# Antibody mutations against a MarR family regulator

The target was a MarR family transcriptional regulator from Sebaldella termitidis.

Target sequence: MLFINRNRYVMFAIKSLTLQLKRLLDESAANIEKDMTGIQAGIIAYINISSETGEVFQKDIEEEFNIRRSTATGILNSLEKNDMLKRESVSYDKRLKKLVLTEKSNLFCKKIRETLIADEKKLTENLTAEEIEFFLKIIAKMMKNIMY

Starting antibody Fv, numbered sequentially along each chain: VH: EVQLQESGPSLVKPSQTLSLTCSVTGDSITRGFISWIRKFPGNKLEYMGYIVTIVLIFYHPSLKSRISITRDTSKNQHYLQLSSVTTEDTATYYCANADGDYWGEGTLVTVSA VL: DIVLTQSPATLSVTPGDSVSLSCRASQSVGKDLHWYQQKSHESPRLLIKYASERLSGIPSRFSGSGSGTDFTLSINSVETEDFGMYFCQQDYYWPDTFGGGTKLEIK

Folding the sequences together gives this model.
């Protein structure tokens, strides 16, 4: 038995939805900034919000997005090359470089927020508030079962 | 075995922000997310909320304008902030693991002028 | 919110008696109903999860049953260490809720 019938397995249904969402989010980001991906847009949005209450470093990106250091470095280098962020030294430790968004990124954040709101409405347009809340609870239960 | 310990002030004045820390120690640091529960005088328990990820957070509807639950995974610490407290927020505050089989000792917080 | 109604509020018994504690949900929670014990000055202790699954280390005199809206915690031959508060809790629908508790006390 080399393969199982994957029909109606929760894990494969979630993966299928995730792939469609990735495609949607990549298209949403690229429509605003050429060659921008959904993960890049997500990282920029995270820095935008988190910078209001503290400094953001690459380690925070690795942890928040559950990505390897090498992957985070590549994404951040690409964003810096495209003038979406800069690395700046902090006064208390010369070895640390905080991530700072450019004005180009701040403008991108304003535009992508509107698009993400519309994407969420489209995703959930045929669902009730009760269905959405119950689904989020189910996701939390499944996360509890498999979180390391 | 997991150990959870709440820490923070035992007395808070009305209108201030209550801030508590849950420190998680032991060899099962990988036990997932931490919930906050409080017990009022009179033995009423309320499940306040928890954070699964930064995009999946559950706050009790009656608290959602005043509550913030965050974490620092590098320190194995979880944080509860409850703003604009009143005497009705006087309770023993607990943190617990997601399965509910490990609880902190609880910390009594009194809100009084 | 799902309301959990526990009865009786207080149950006075002699050690050795067998007792049943009731928890009724305002709407179906399937089997997502859990039982906690809390003694004075202690944290809650999970006894039974998913209506009937006893946790490791919990004495076999404790058992749970039910599904949907009606649930029972049974204690066969109560021991002196069993006196205290008992709470049911549901996590089927957010917010998770607790019952008002049953106090098990010595007669």
């Amino acid at each position: 038995m080399l393969f199982i019938n994957r029909n109606r397995y929760v894990m494969f249904a979630i993966k299928s939805l995730t792939l469609q969402l990735k495609r949607l989010l990549d298209e949403s980001a690229a429509n605003i900034e050429k060659d921008m991906t959904g993960i890049q847009a997500g990282i920029i949005a995270y820095i935008n919000i988190s910078s209001e209450t503290g400094e953001v470093f690459q380690k925070d990106i690795e942890e928040e997005f559950n990505i390897r250091r090498s992957t985070a470095t590549g994404i951040l280098n690409s964003l810096e090359k495209n003038d979406m962020l800069k690395r700046e030294s902090v006064s208390y430790d010369k070895r640390l470089k905080k991530l700072v968004l450019t004005e180009k990124s701040n403008l991108f954040c304003k535009k992508i927020r509107e698009t993400l709101i519309a994407d969420e409405k489209k995703l959930t347009e045929n669902l009730t508030a009760e269905e959405i809340e119950f689904f989020l609870k189910i996701i939390a239960k499944m996360m509890k079962n498999i979180m390391y | 075995e997991v150990q959870l310990q709440e820490s923070g002030p035992s007395l808070v004045k009305p209108s201030q922000t209550l801030s508590l820390t849950c420190s998680v120690t032991g060899d099962s640091i990988t036990r997932g997310f931490i919930s906050w529960i409080r017990k009022f005088p009179g033995n009423k328990l309320e499940y306040m909320g928890y954070i699964v990820t930064i995009v999946l957070i559950f706050y009790h509807p009656s608290l959602k304008s005043r509550i913030s639950i965050t974490r620092d995974t590098s320190k194995n610490q979880h944080y509860l902030q409850l703003s604009s407290v009143t005497t009705e927020d006087t309770a023993t505050y607990y943190c617990a693991n997601a399965d509910g089989d490990y609880w902190g000792e609880g910390t009594l917080v009194t809100v009084s002028a | 919110d799902i309301v959990l109604t526990q009865s009786p509020a207080t149950l006075s018994v002699t050690p050795g008696d067998s007792v049943s504690l009731s928890c009724r949900a305002s709407q179906s929670v399937g089997k997502d109903l859990h039982w906690y014990q809390q003694k004075s000055h202690e944290s809650p202790r999970l006894l039974i999860k998913y209506a009937s699954e006893r946790l490791s280390g919990i004495p076999s005199r404790f058992s749970g049953s039910g599904s949907g809206t009606d649930f029972t915690l049974s204690i066969n031959s109560v021991e002196t260490e069993d006196f205290g508060m008992y709470f049911c809790q549901q996590d089927y629908y957010w917010p998770d809720t607790f019952g008002g508790g049953t106090k098990l006390e010595i007669k």

All structures and outcomes here came from computational prediction, and none was measured in an experiment.

## The loops facing target K137 and K144

The first step, light W94K, replaced a CDR-L3 tryptophan that only grazed target K137. The mutant underperformed the starting design by a wide margin in silico, so the start remained the template, the best design so far. No reliable binding pose emerged. A lysine may have been repelled by target K137, or the tryptophan may have supported the loop's shape.

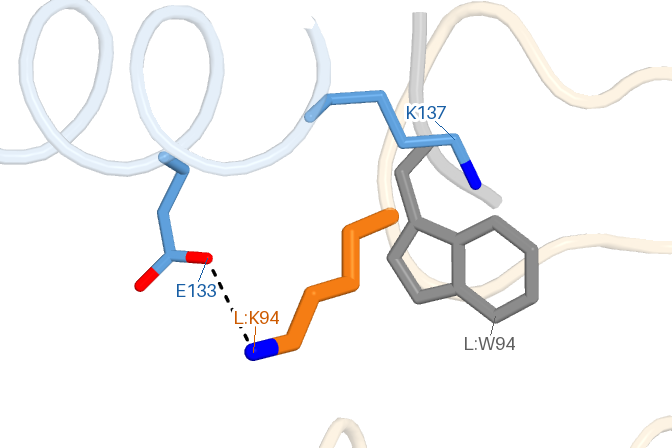
Light W94K near target E133 and K137, with the old side chain in gray, the new one in orange and target residues in blue. Only one of the repeated predictions is pictured each time, with dashes for its possible hydrogen bonds; the discussion ignores those that don't recur across predictions.

Heavy F58P changed a CDR-H2 phenylalanine that lay against target L136, K137 and A140. It too underperformed severely and was dropped. The complex could not be modelled with confidence, but proline would both remove a broad hydrophobic surface and constrain the backbone, and either could have mattered.

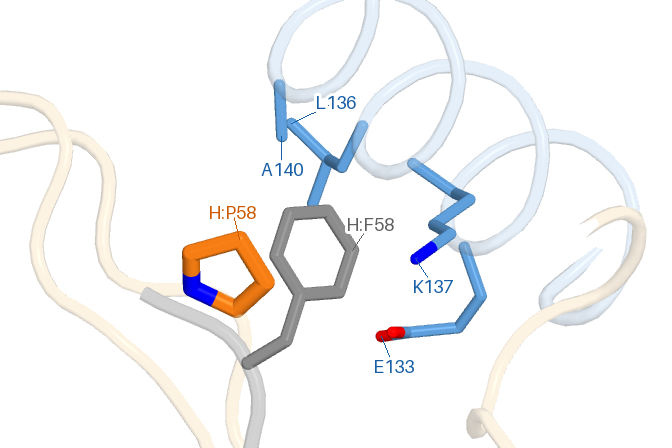
Heavy F58P beside target E133, L136, K137 and A140.

The next step combined heavy G32R, F33M and Y50W. In CDR-H1, G32 had brushed target M147 and F33 had rested on target K144 and M147, while Y50 in CDR-H2 had hydrogen-bonded to target K137. The trio outperformed the template in silico and was carried forward. Heavy R32 now lay against target M147, heavy M33 added target M143 to the old contacts, and heavy W50 covered target K137 and A140. Heavy I29 also reached target M147, and light W94 met target E133. Fuller nonpolar packing probably helped, though no single mutation could be credited.

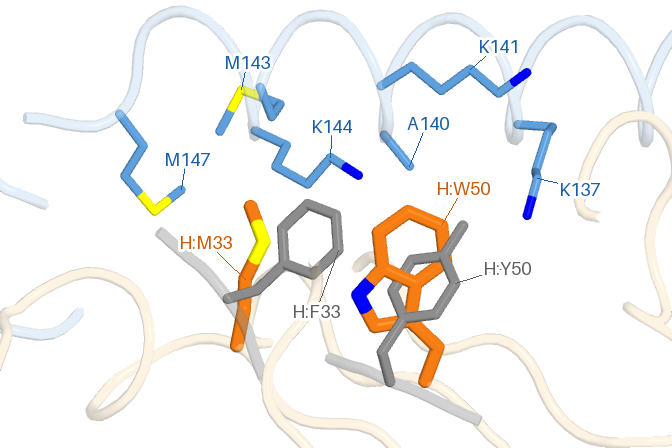
Heavy F33M and Y50W with target K137, A140, K141, M143, K144 and M147.

Heavy A98G removed the methyl group of a CDR-H3 alanine that touched target K144. The result was level with the template, which was kept. The glycine formed a backbone hydrogen bond to K144, and heavy R32, T53 and D99 gained contacts with target E63, M143 and Y148, respectively. Light D91 lost its hydrogen bond to target K141, so gains and losses may have cancelled.

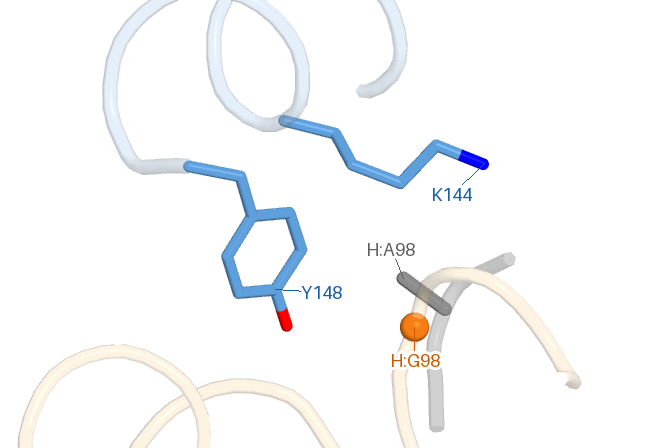
Heavy A98G near target K144 and Y148.

In CDR-L3, light D96S replaced an aspartate that formed a salt bridge with target K137. Computed performance hardly moved, and the template stood. Serine found no stable partner and heavy R32 lost touch with target M147, but light D91 took up a salt bridge with K137, perhaps compensating for the missing charge.

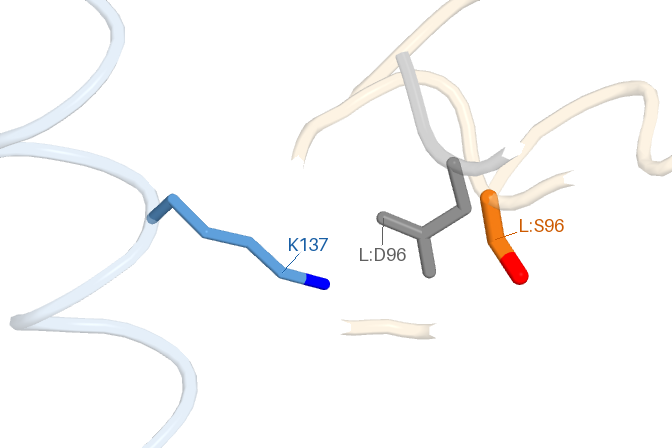
Light D96S beside target K137.

## The heavy chain from target L136 to Y148

Heavy S28Y enlarged a CDR-H1 serine that made only glancing contact with target Y148. It roughly matched the template and was not retained. The tyrosine settled against target M147 and Y148, and heavy R32 formed a salt bridge with target E63. These added contacts did not explain the flat result.

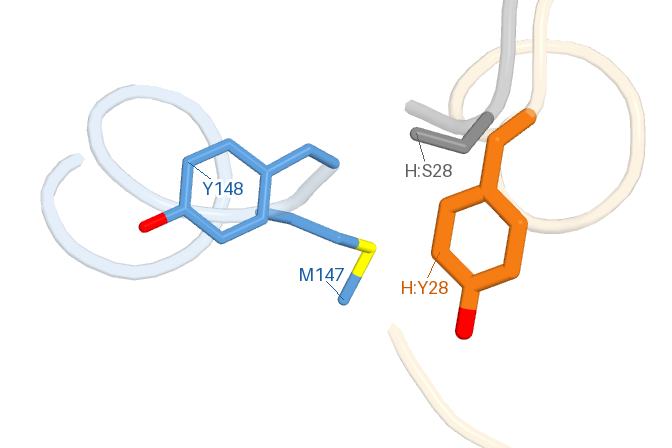
Heavy S28Y near target M147 and Y148.

Heavy L56Y altered a CDR-H2 leucine seated on target L136 and A140. In silico it greatly underperformed the template and was discarded. The tyrosine touched target L136, I139, A140 and M143 and hydrogen-bonded to the L136 backbone, but heavy M33 lost target M143 and heavy V52 lost target A140. The larger ring probably made its own contacts at its neighbours' expense.

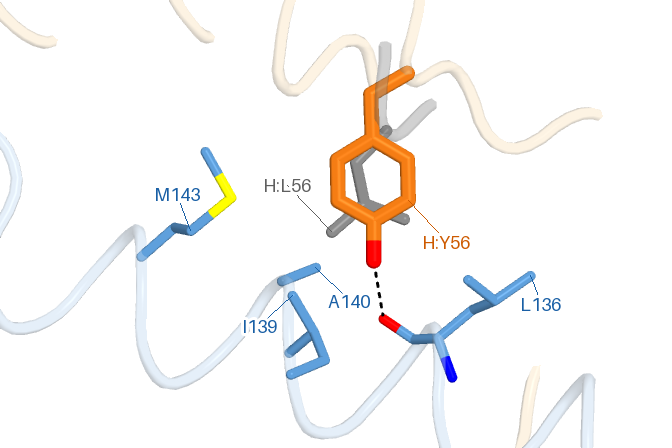
Heavy L56Y among target L136, I139, A140 and M143.

Heavy R32Y, M33Y and L56A came together. On the target, the arginine had touched M147, the methionine M143, K144 and M147, and the leucine L136 and A140. This combination underperformed by a large margin, leaving the template unchanged. No dependable pose was obtained. Two rigid rings may have crowded CDR-H1, or alanine may have left a gap, but the effects could not be separated.

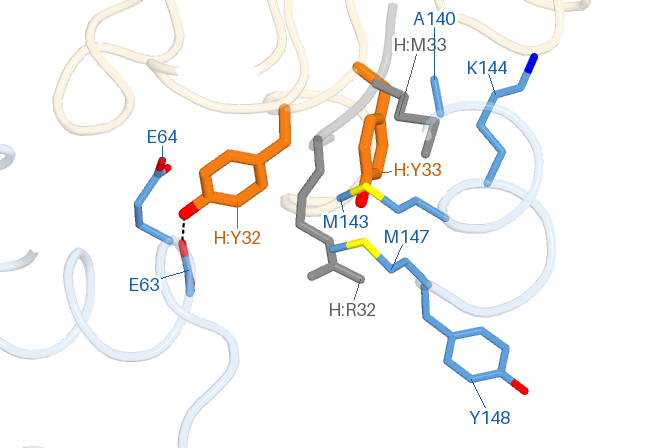
Heavy R32Y and M33Y with target E63, E64, A140, M143, K144, M147 and Y148.

## Around CDR-L3 and target F134

Light Y92L exchanged a CDR-L3 tyrosine that leaned on target F134. The design performed about as well as the template and was set aside. Leucine only skimmed target F134, K137 and K141, suggesting that the ring's packing contributed little.

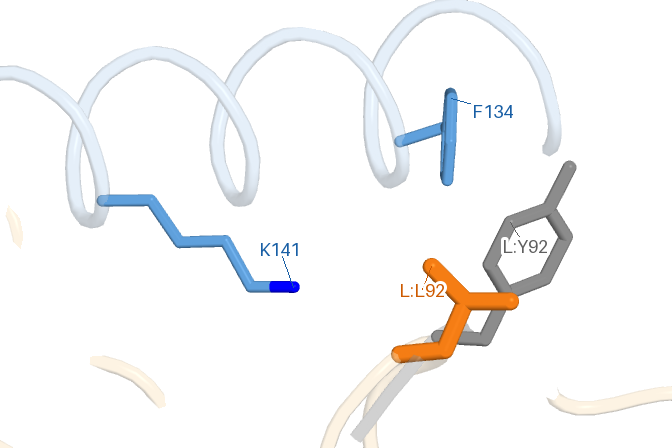
Light Y92L near target F134 and K141.

Next door, light D91G removed the side chain of an aspartate that had a backbone hydrogen bond to target K141. This mutant outperformed the template in silico and replaced it. The glycine made its backbone hydrogen bond to target K137 instead, heavy R32 gained a salt bridge to target E63, and light W94 left target E133. Glycine's flexibility may have let the loop sit more comfortably against the helix.

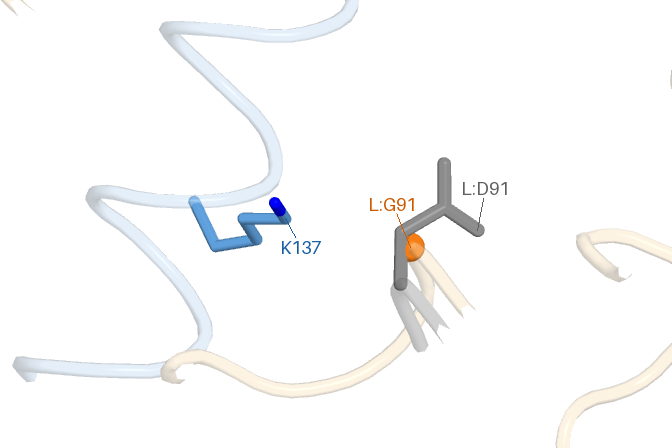
Light D91G beside target K137.

Another step joined heavy R31N, heavy F58R and light Y93K. The CDR-H1 arginine had formed a salt bridge with target E63, the CDR-H2 phenylalanine had covered target L136, K137 and A140, and the CDR-L3 tyrosine had touched target F134. The design underperformed drastically and was not kept. Its placement on the target was uncertain. Losing the salt bridge could have hurt, as could trading two aromatic rings for positive charges near a lysine-rich helix.

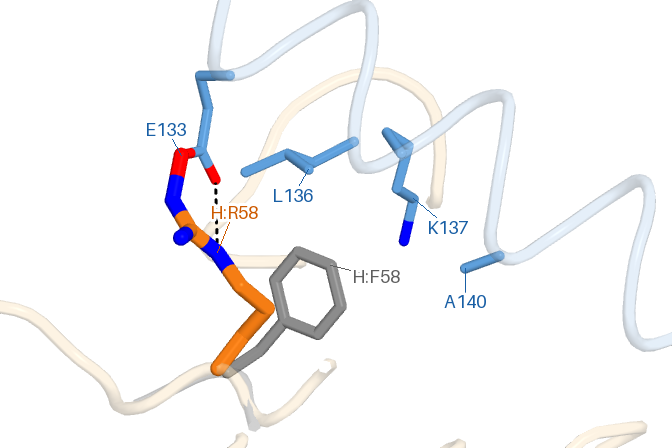
Heavy F58R near target E133, L136, K137 and A140.

Light Y92F took the hydroxyl off the tyrosine resting on target F134. The prediction was essentially a tie, so the template stayed. Phenylalanine preserved the contact, implying that the hydroxyl was dispensable. Heavy R32 lost its salt bridge to target E63 at no evident cost.

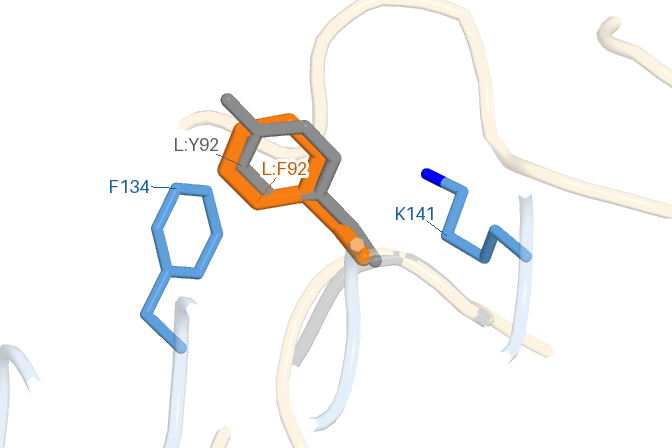
Light Y92F beside target F134 and K141.

## The edges of the interface

Heavy T30A changed a CDR-H1 threonine with no persistent target contact. It neither outperformed nor underperformed the template and was left behind. Alanine made no lasting contact either, consistent with a position that contributed little.

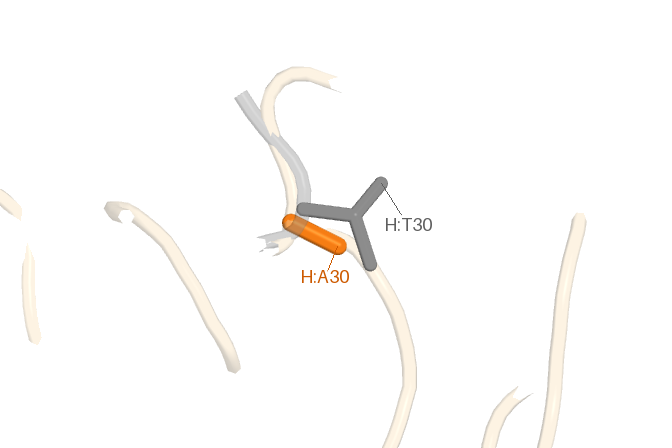
Heavy T30A, with no target residue close enough to draw.

Light L55V shortened a CDR-L2 leucine that also lacked a regular partner on the target. Performance in silico was comparable, and the template was retained. Valine was probably too distant to matter, although the salt bridge between heavy R32 and target E63 again disappeared.

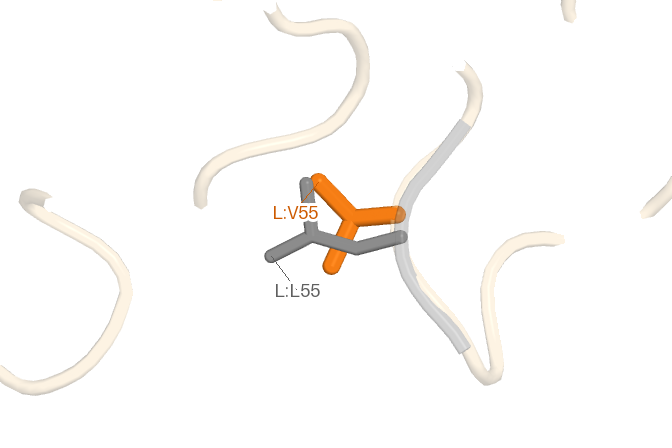
Light L55V, with no target residue within drawing range.

Heavy V55F replaced a CDR-H2 valine that had no consistent contact with the target. It outperformed the template in silico and was adopted. The phenylalanine lay against target A45, Y46 and I49, apparently reaching a hydrophobic helical patch that valine was too short to use. In the framework, heavy R71 gained a backbone hydrogen bond to target T53 and heavy D72 touched the same residue, while heavy R32 lost its salt bridge to target E63.

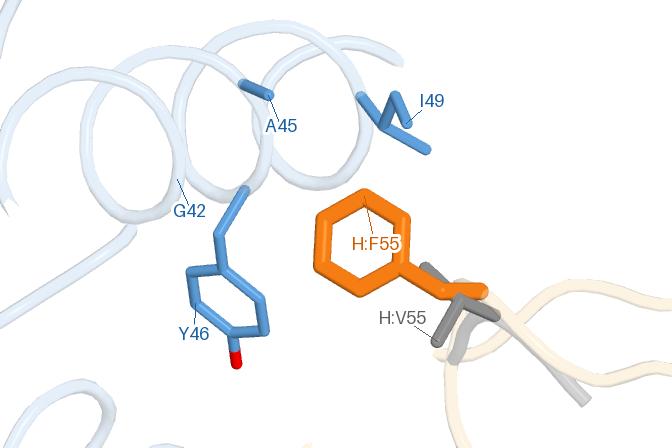
Heavy V55F with target G42, A45, Y46 and I49.

Light Y92L was then repeated on this template, where the tyrosine still touched target F134. Once more the two designs performed alike, and the tyrosine stayed. This time leucine held the F134 contact, while heavy D72 lost target T53. An aromatic ring again seemed optional here.

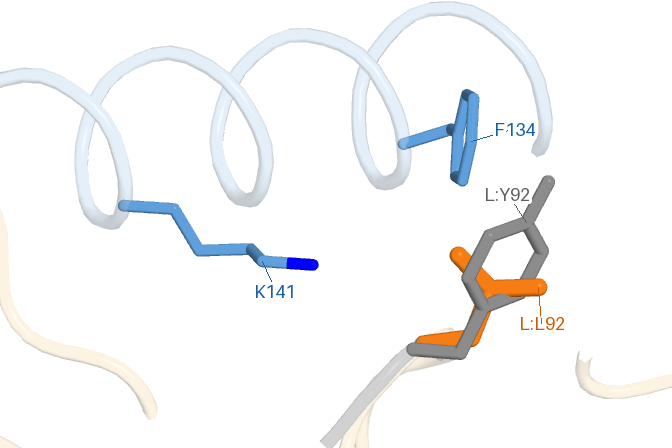
Light Y92L on the updated template, near target F134 and K141.

## The whole interface

The best design carried heavy G32R, F33M, Y50W and V55F with light D91G. It far outperformed the start in silico, and its interface was predicted with confidence.

Final sequence: VH: EVQLQESGPSLVKPSQTLSLTCSVTGDSITRRMISWIRKFPGNKLEYMGWIVTIFLIFYHPSLKSRISITRDTSKNQHYLQLSSVTTEDTATYYCANADGDYWGEGTLVTVSA VL: DIVLTQSPATLSVTPGDSVSLSCRASQSVGKDLHWYQQKSHESPRLLIKYASERLSGIPSRFSGSGSGTDFTLSINSVETEDFGMYFCQQGYYWPDTFGGGTKLEIK

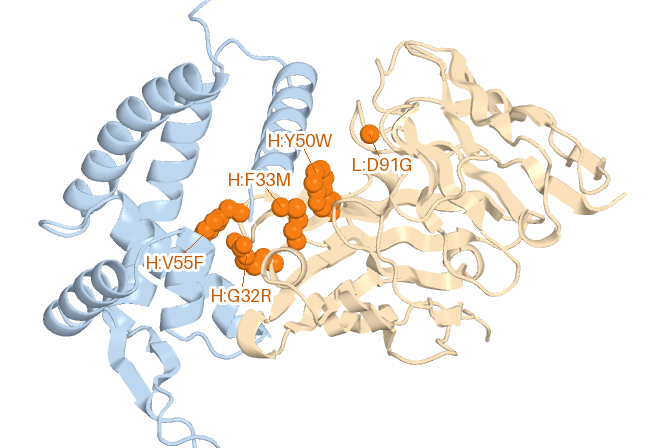
The final complex, with the target in pale blue, the binder in pale orange and side chains that differ from the start as orange spheres.

The predictions favored a hydrophobic heavy-chain surface along target L136, A140, M143 and M147. It came from aromatic heavy W50 and F58 and nonaromatic heavy I29, M33, V52 and L56, with heavy R32 alongside, although R32, M33 and W50 were supported only as a group. A second patch, target A45, Y46 and I49, suited a large hydrophobic side chain at heavy position 55, next to heavy I54.

Around these patches, the modelled charges were complementary. Light D96, light D32 and heavy D99 paired with target K137, K141 and K144, respectively, while heavy R31 and R71 met target E63 and E64. Not every pair was essential, since light D96 could become serine while light D91 was present. In CDR-L3, the predictions preferred glycine to aspartate at light 91 and tryptophan to lysine at light 94. Light Y93 covered target F134, and light 92 accepted tyrosine, phenylalanine or leucine.

The predictions argued against proline at heavy 58, a bulky tyrosine at heavy 56 and, more tentatively, any swap of an aromatic residue for a positive charge near target K137. Extra contacts alone did not ensure a better computed result, especially when they came at the cost of existing packing.